The starting design is a 122-residue nanobody modelled against uridine kinase from Aquificota.

Target: MLKNILSNNLNKKILIMPVGLSGSGKTTLYKEISGDFDIEYISFDSIRIEMFEKKTGKKVKNKEDYREAFRFVSENKIKLLPVAKEKLLKTDKKIVYIDNTNLKRKSRNKFLCVADDFLKIAIFFEPDLKKCINRQFTQNRDKTVPVSVLLEQYRMIEPPELGEFDIIIRKRLKDGENCCNNWSFKRSR

Starting nanobody: EVQLVESGGGVVQPGRSLRLSCAASGFTGRYRAHHWVRQAPGKGLEWIGNIFVGGSIKYNPSLKSLVTISRDDSTNTLYLQMNSLRAEDTAIYYCARRGGGGPPGAEGLFYWGKGTLVTVSS

Predicted starting complex, target first:
Amino acid sequence: MLKNILSNNLNKKILIMPVGLSGSGKTTLYKEISGDFDIEYISFDSIRIEMFEKKTGKKVKNKEDYREAFRFVSENKIKLLPVAKEKLLKTDKKIVYIDNTNLKRKSRNKFLCVADDFLKIAIFFEPDLKKCINRQFTQNRDKTVPVSVLLEQYRMIEPPELGEFDIIIRKRLKDGENCCNNWSFKRSR
Amino acid sequence: EVQLVESGGGVVQPGRSLRLSCAASGFTGRYRAHHWVRQAPGKGLEWIGNIFVGGSIKYNPSLKSLVTISRDDSTNTLYLQMNSLRAEDTAIYYCARRGGGGPPGAEGLFYWGKGTLVTVSS
């Protein structure tokens, strides 16, 4: 189980990268473990909000404010990756969680290449396109993703491999809360 | 059986200090954060702080200057040191731990002790 792995390895820094489609439960997993572990949370969404609020003085309170923040960052060509890397490198916390989709190996390597001293854990949310689409219609969600975006993500996803990560934990999508019985585990020698 | 037992409460004068203890048994604390929470008469629950797995501590900002949380892993005992006590610190003080013994996905459940009463009075 992930919590056991974390508690047994706190003698070193740990980098966690979930890999999966939007709506697969990546943020839910963070919330589950952050109740017991002190974690540096990094996401491009949270950095967009931070940069927008800092540069404009406005607060993001709702979906329309977030759309404005997204446009502001995009239109001003603000680079999010350097900010994310700085947070990773400067944190005093033992555990870092990168809450992006992390679909492609090249995108993941932008973080992994500066994390040589970390124990590197991938959480692979196995893509189940049918279940992800169904979740957009069967639950009242604060954040929804168009089916066309899910289809594109499904085409783009590159499963994590032990050449990239020290540990790969595989997780199947569910209709609701995380189920411990669906974990599987691989570790490099 | 999971048990959390608070102790060290009593009547103290304003301005004095008090240390509360929470003895945990029937499970290991190494995989779960532990919390201190209090409830003043006629009031709701107020979160004091927690100690994470690995030992880092987070405090309620409004209480940060008044309290110190610590843990002795060899005895599986959590401590709450309170200083410069005021009448408004009168409350039942609870030790709480995040649930791990419930159904899968029950991460929000807490095991609670019976509490220990602290009365700050002249």

Every structure and outcome here is computed rather than measured, so effects on binding are plausible estimates at best. Residues are numbered sequentially along each chain, without an antibody scheme.

The binder's three loops, CDR1 to CDR3, converge on target Gly35 to Asp38, where a helix runs into a loop. Binder Ala33 and Val53 hydrogen-bond to target Asp36 through their backbones, while binder Arg32 and Arg98 form salt bridges with it. CDR1 also leans on the target's N-terminal helix. Each design is compared with the incumbent, the best so far.

Q: Binder Gly54 in CDR2 grazes target Leu10. How does p.Gly54Ser fare?

A: It underperforms badly in silico, and no reliable pose emerges. Glycine allows backbone angles that other residues resist, and this loop may need them.

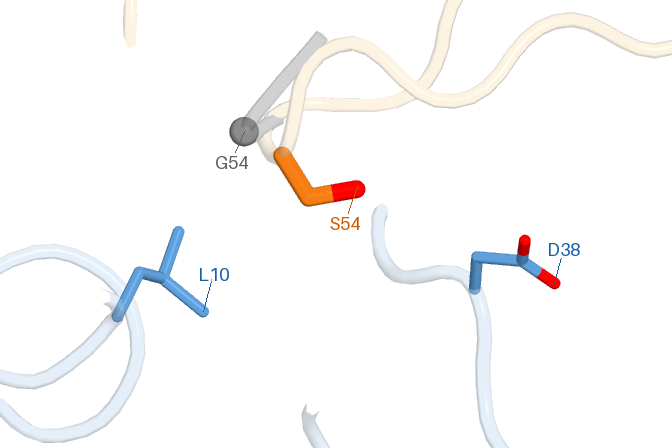
Binder p.Gly54Ser is shown with the old side chain in gray, the new in orange, and target Leu10 and Asp38 in blue. Dashes in these pictures mark polar contacts in a single prediction; the text goes by what most predictions agree on, which may be fewer bonds.

Q: Binder Ala33 in CDR1 rests against target Asp36 as well as hydrogen-bonding to it. What does p.Ala33Gly do?

A: The design is far inferior by the score and cannot be placed with confidence. Glycine could still make the backbone bond, so lost methyl packing or extra flexibility is the likelier cause.

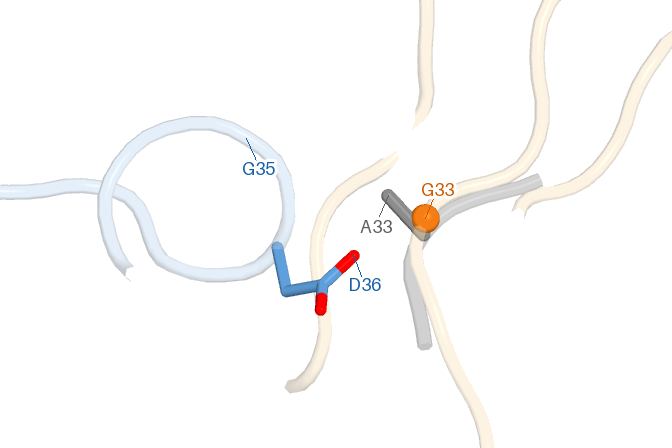
Binder p.Ala33Gly appears beside target Gly35 and Asp36.

Q: Binder Tyr31 lies against target Asn4 and Ser7, and binder Val53 against target Asp36 and Phe37. What follows from p.Tyr31Ile with p.Val53Tyr?

A: The pair underperforms in silico. Ile31 touches target Lys3, Asn4, Ser7 and Phe37, while Tyr53 keeps the backbone bond and meets target Ser7, Leu10 and Phe37. The pose shifts, perhaps to accommodate the ring, and the added contacts bring no net benefit.

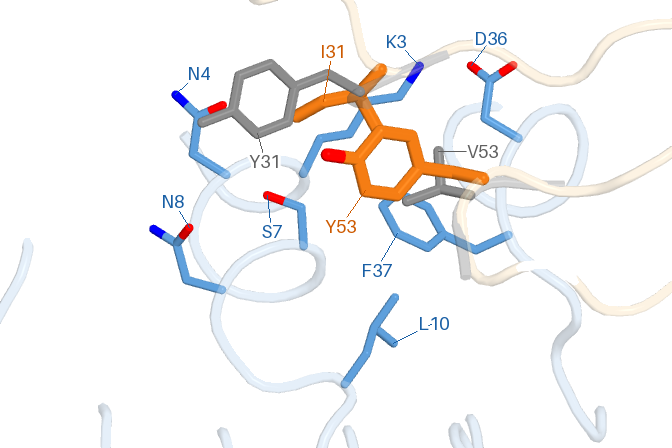
Binder p.Tyr31Ile and p.Val53Tyr appear with target Lys3, Asn4, Ser7, Asn8, Leu10, Asp36 and Phe37.

Q: What if p.Gly54Ile puts a hydrophobic side chain where the binder's glycine brushes target Leu10?

A: By the score, this is greatly inferior. No dependable pose is found. Since small, polar serine also fared poorly, the trouble probably lies in losing glycine itself.

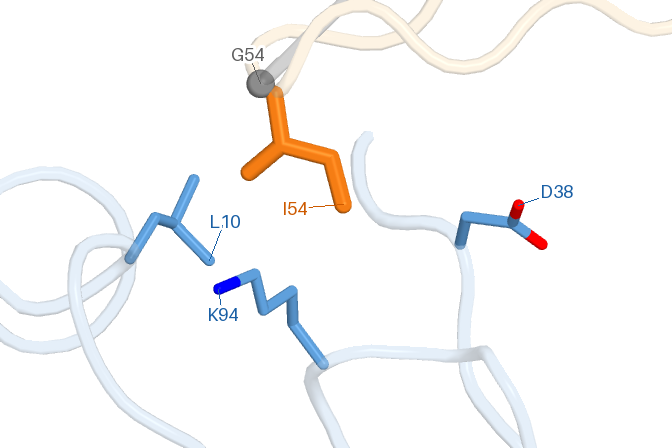
Binder p.Gly54Ile is overlaid on the earlier pose, near target Leu10, Asp38 and Lys94.

Q: Binder Val53 pairs its backbone with that of target Asp36 and touches target Phe37. How does p.Val53Tyr do alone?

A: It underperforms heavily in silico, leaving the placement uncertain. The ring may be too bulky for the original fit. The milder loss alongside Ile31 suggests that swap partly compensated.

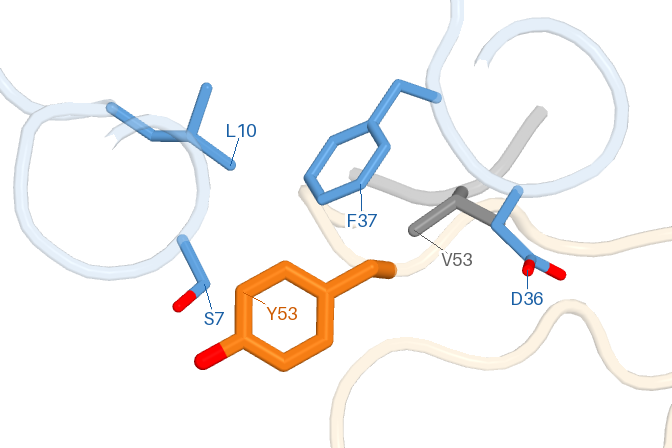
Binder p.Val53Tyr is drawn with target Ser7, Leu10, Asp36 and Phe37.

Q: Binder Arg98 in CDR3 contacts target Gly35 and forms a salt bridge with target Asp36. What comes of p.Arg98Ala?

A: The designs are about level by the score, so the incumbent stays. Ala98 only skims Asp36. The salt bridge apparently adds little, perhaps because that aspartate has other partners.

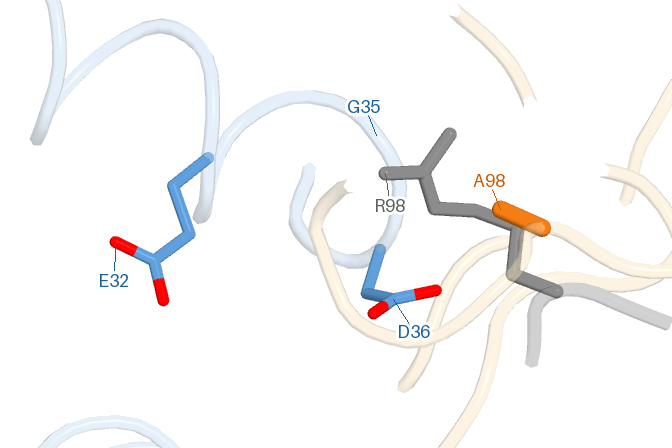
Binder p.Arg98Ala appears with target Glu32, Gly35 and Asp36.

Q: Binder Phe52 in CDR2 lies across target Asp36, Phe37 and Asp38. How does p.Phe52Arg compare?

A: It is far inferior by the score, with no trustworthy pose. Although a positive charge might seem suited to two aspartates, the flat ring's packing probably matters more.

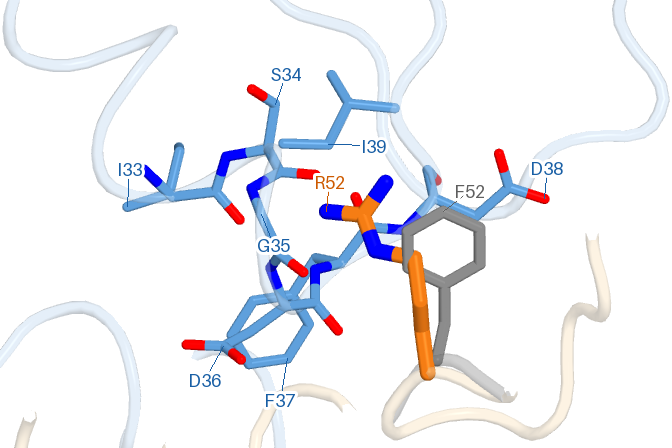
Binder p.Phe52Arg is overlaid on the earlier pose, along target Ile33 to Ile39.

Q: Binder Ser56 in CDR2 touches target Asp38 and hydrogen-bonds to it. What happens with p.Ser56Lys?

A: In silico it underperforms by a wide margin. Its contacts cannot be assigned reliably. Long, flexible lysine presumably cannot reproduce serine's close hydrogen bond, despite its complementary charge.

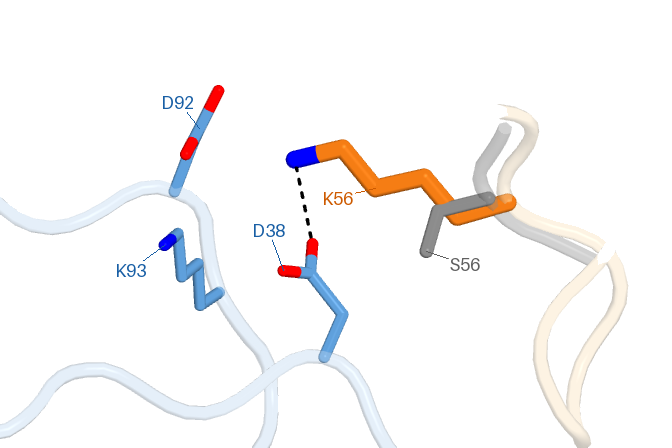
Binder p.Ser56Lys is shown near target Asp38, Asp92 and Lys93.

Q: Tyrosine carries a hydroxyl, like the binder serine that bonds to target Asp38. Where does p.Ser56Tyr rank?

A: This design is also much inferior by the score and lacks a convincing pose. With the lysine result, this suggests that the position needs a short side chain.

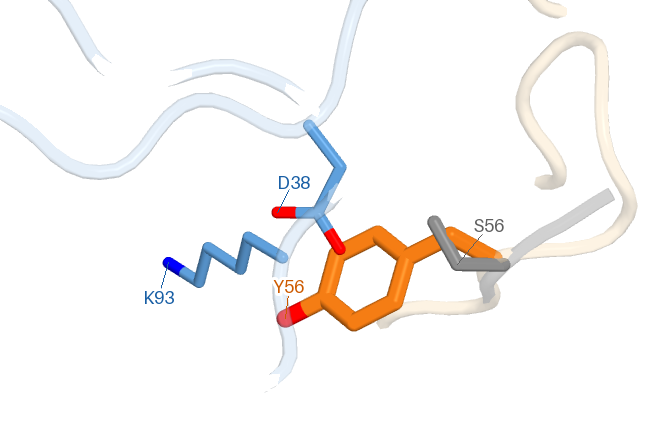
Binder p.Ser56Tyr is overlaid on the earlier pose, beside target Asp38 and Lys93.

Q: Binder Tyr31 leans on Asn4 and Ser7 of the target's N-terminal helix. What does p.Tyr31Leu do?

A: It outperforms the start in silico and becomes the incumbent. Leu31 makes only light contact with target Lys3, Asn4, Ser7 and Asp36. A smaller side chain may let CDR1 settle more easily against the helix.

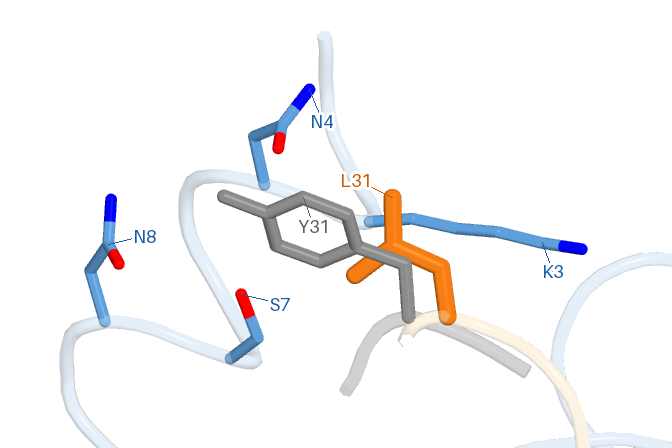
Binder p.Tyr31Leu appears with target Lys3, Asn4, Ser7 and Asn8.

Q: Binder Ala106 and Phe110 in CDR3 have no consistent target contact. How do p.Ala106Ile and p.Phe110Ala fare together?

A: The design is superior by the score, and both swaps join Leu31. Neither new residue steadily touches the target, but binder Phe52 gains contact with target Gly35 and binder Ala33 loses its packing against target Asp36. CDR3 may be reshaped, though neither swap can be credited alone.

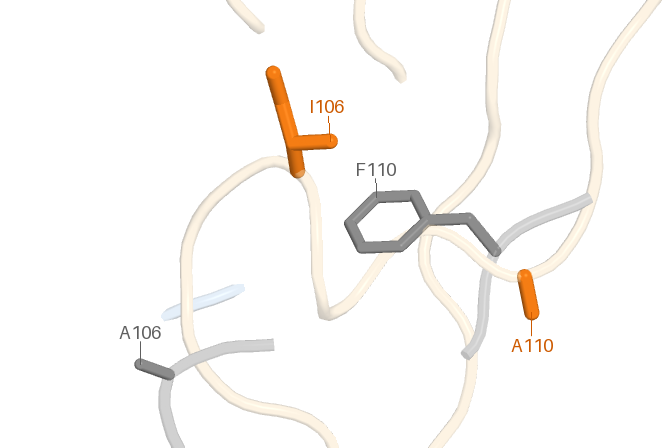
Binder p.Ala106Ile and p.Phe110Ala are shown with the old binder overlaid on the new pose and no target residue close enough to draw.

Q: Binder Val53 engages target Asp36 and Phe37, while binder Ser56 bonds to target Asp38. What about p.Val53Asn with p.Ser56Lys?

A: The combination underperforms severely in silico, and no credible pose results. Lys56 was already damaging alone, so the effect of Asn53 remains unknown.

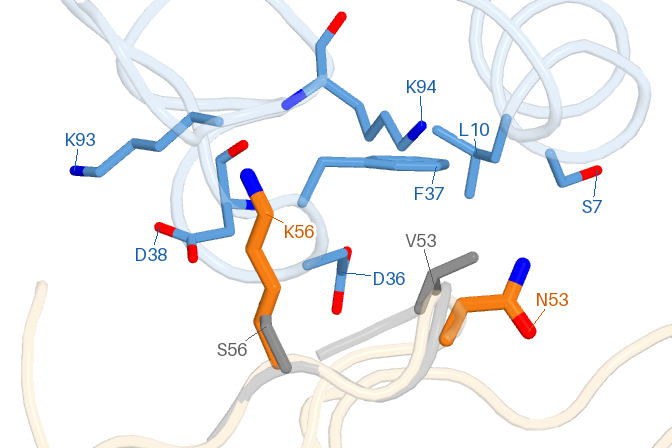
Binder p.Val53Asn and p.Ser56Lys are overlaid on the earlier pose, near target Ser7, Leu10 and Asp36 to Asp38.

Q: Binder Arg32 touches target Asp36 and sits near the like charge of target Lys3, while binder Gly54 grazes target Leu10. What results from p.Arg32Leu with p.Gly54Tyr?

A: The score marks it as far inferior. Tyr54 hydrogen-bonds to the backbone of target Leu6 and Asn9 and contacts target Leu10, Lys94 and Ile95. Leu32 scarcely reaches target Asp36, binder Ala33 regains its packing there, and binder Leu31 loses target Lys3. Losing the glycine, the arginine or both may outweigh the new contacts.

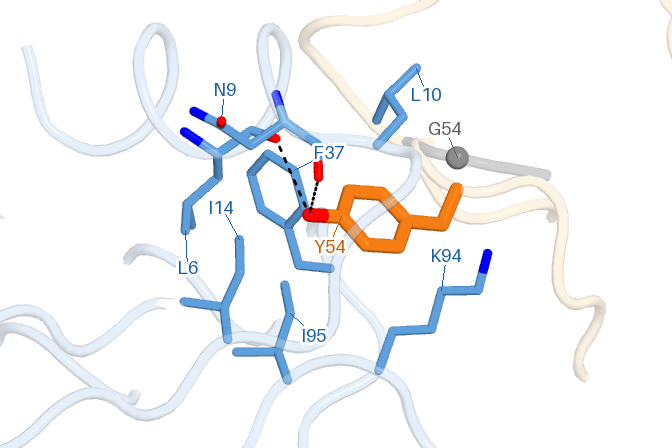
Binder p.Gly54Tyr is drawn among target Leu6, Asn9, Leu10, Ile14, Phe37, Lys94 and Ile95.

Q: Binder Gly29 in CDR1 makes no lasting contact with the target. How does p.Gly29Phe compare?

A: It outperforms the incumbent in silico and is carried forward. Phe29 has no steady contact either, but neighbouring Arg30 now hydrogen-bonds to target Asn4, and binder Ala33 again packs against target Asp36. Binder Phe52 leaves target Gly35, and binder Arg98 loses its salt bridge. The swap may act indirectly, by restraining CDR1.

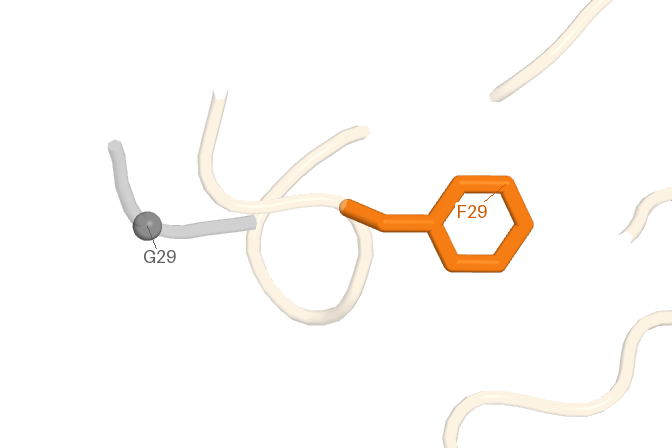
Binder p.Gly29Phe is shown with the old binder overlaid on the new pose and no target residue within drawing range.

Q: Binder Phe52 still covers target Asp36, Phe37 and Asp38. What does adding a hydroxyl through p.Phe52Tyr do?

A: The result is roughly a tie in silico, and Phe52 stays. Tyr52 covers the same residues, which suggests that the ring is what counts.

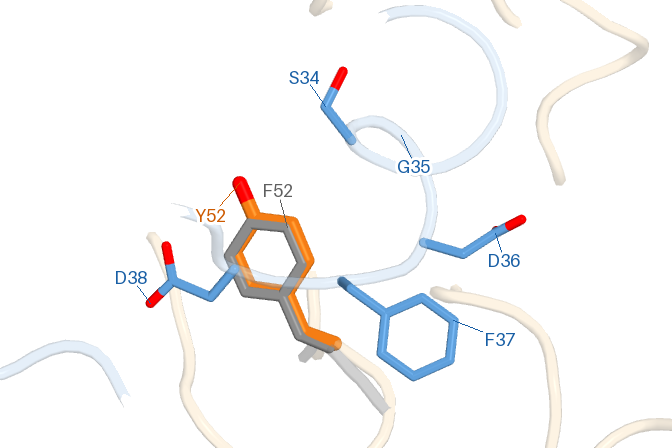
Binder p.Phe52Tyr appears along target Ser34 to Asp38.

Q: Binder His34 in CDR1 has no regular target contact, whereas binder Phe52 spans target Asp36 to Asp38. How does p.His34Leu do with p.Phe52Tyr?

A: It is comparable by the score, and neither swap is kept. Leu34 makes no steady contact and Tyr52 preserves the ring's packing, so both positions seem to tolerate these swaps.

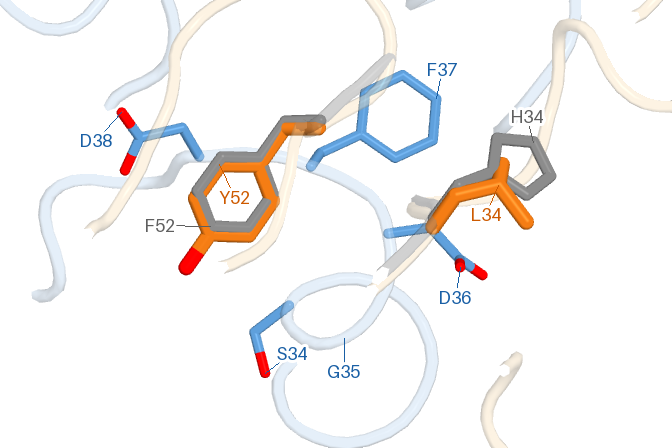
Binder p.His34Leu and p.Phe52Tyr appear with target Ser34 to Asp38.

The best design overall carries p.Gly29Phe, p.Tyr31Leu, p.Ala106Ile and p.Phe110Ala. It is far superior to the start by the score, and its interface is predicted with confidence.

Final nanobody: EVQLVESGGGVVQPGRSLRLSCAASGFTFRLRAHHWVRQAPGKGLEWIGNIFVGGSIKYNPSLKSLVTISRDDSTNTLYLQMNSLRAEDTAIYYCARRGGGGPPGIEGLAYWGKGTLVTVSS

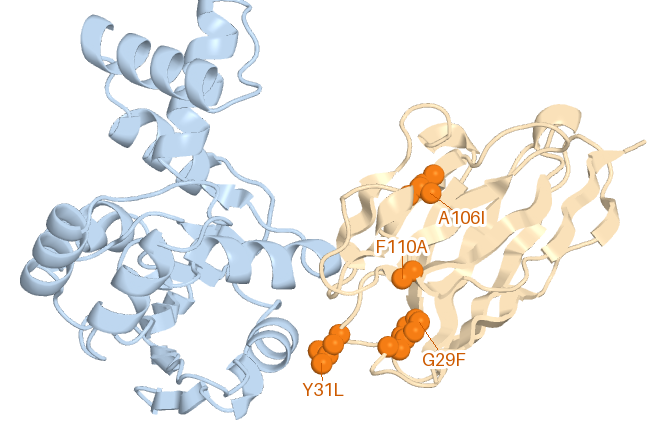
The final complex shows the target in pale blue and the binder in pale orange, with side chains that differ from the start as orange spheres.

The predictions favor a close fit around target Asp36, Phe37 and Asp38. On the binder, that means an aromatic ring at 52, compact Ala33 and Val53 with their backbone hydrogen bonds, and short, polar Ser56 facing the target's Asp38, with glycine kept at 54. Binder Arg32 retains a salt bridge to target Asp36, though it was never swapped alone, while the one from Arg98 appears dispensable.

Beside the target's N-terminal helix, the predictions prefer leucine to tyrosine at binder position 31. They also favor Phe29, and Ile106 with Ala110, probably for their influence on loop shape. They argue against adding bulk at 53, 54 or 56, trimming Ala33, or placing positive charges at 52 or 56 simply because the target is acidic there.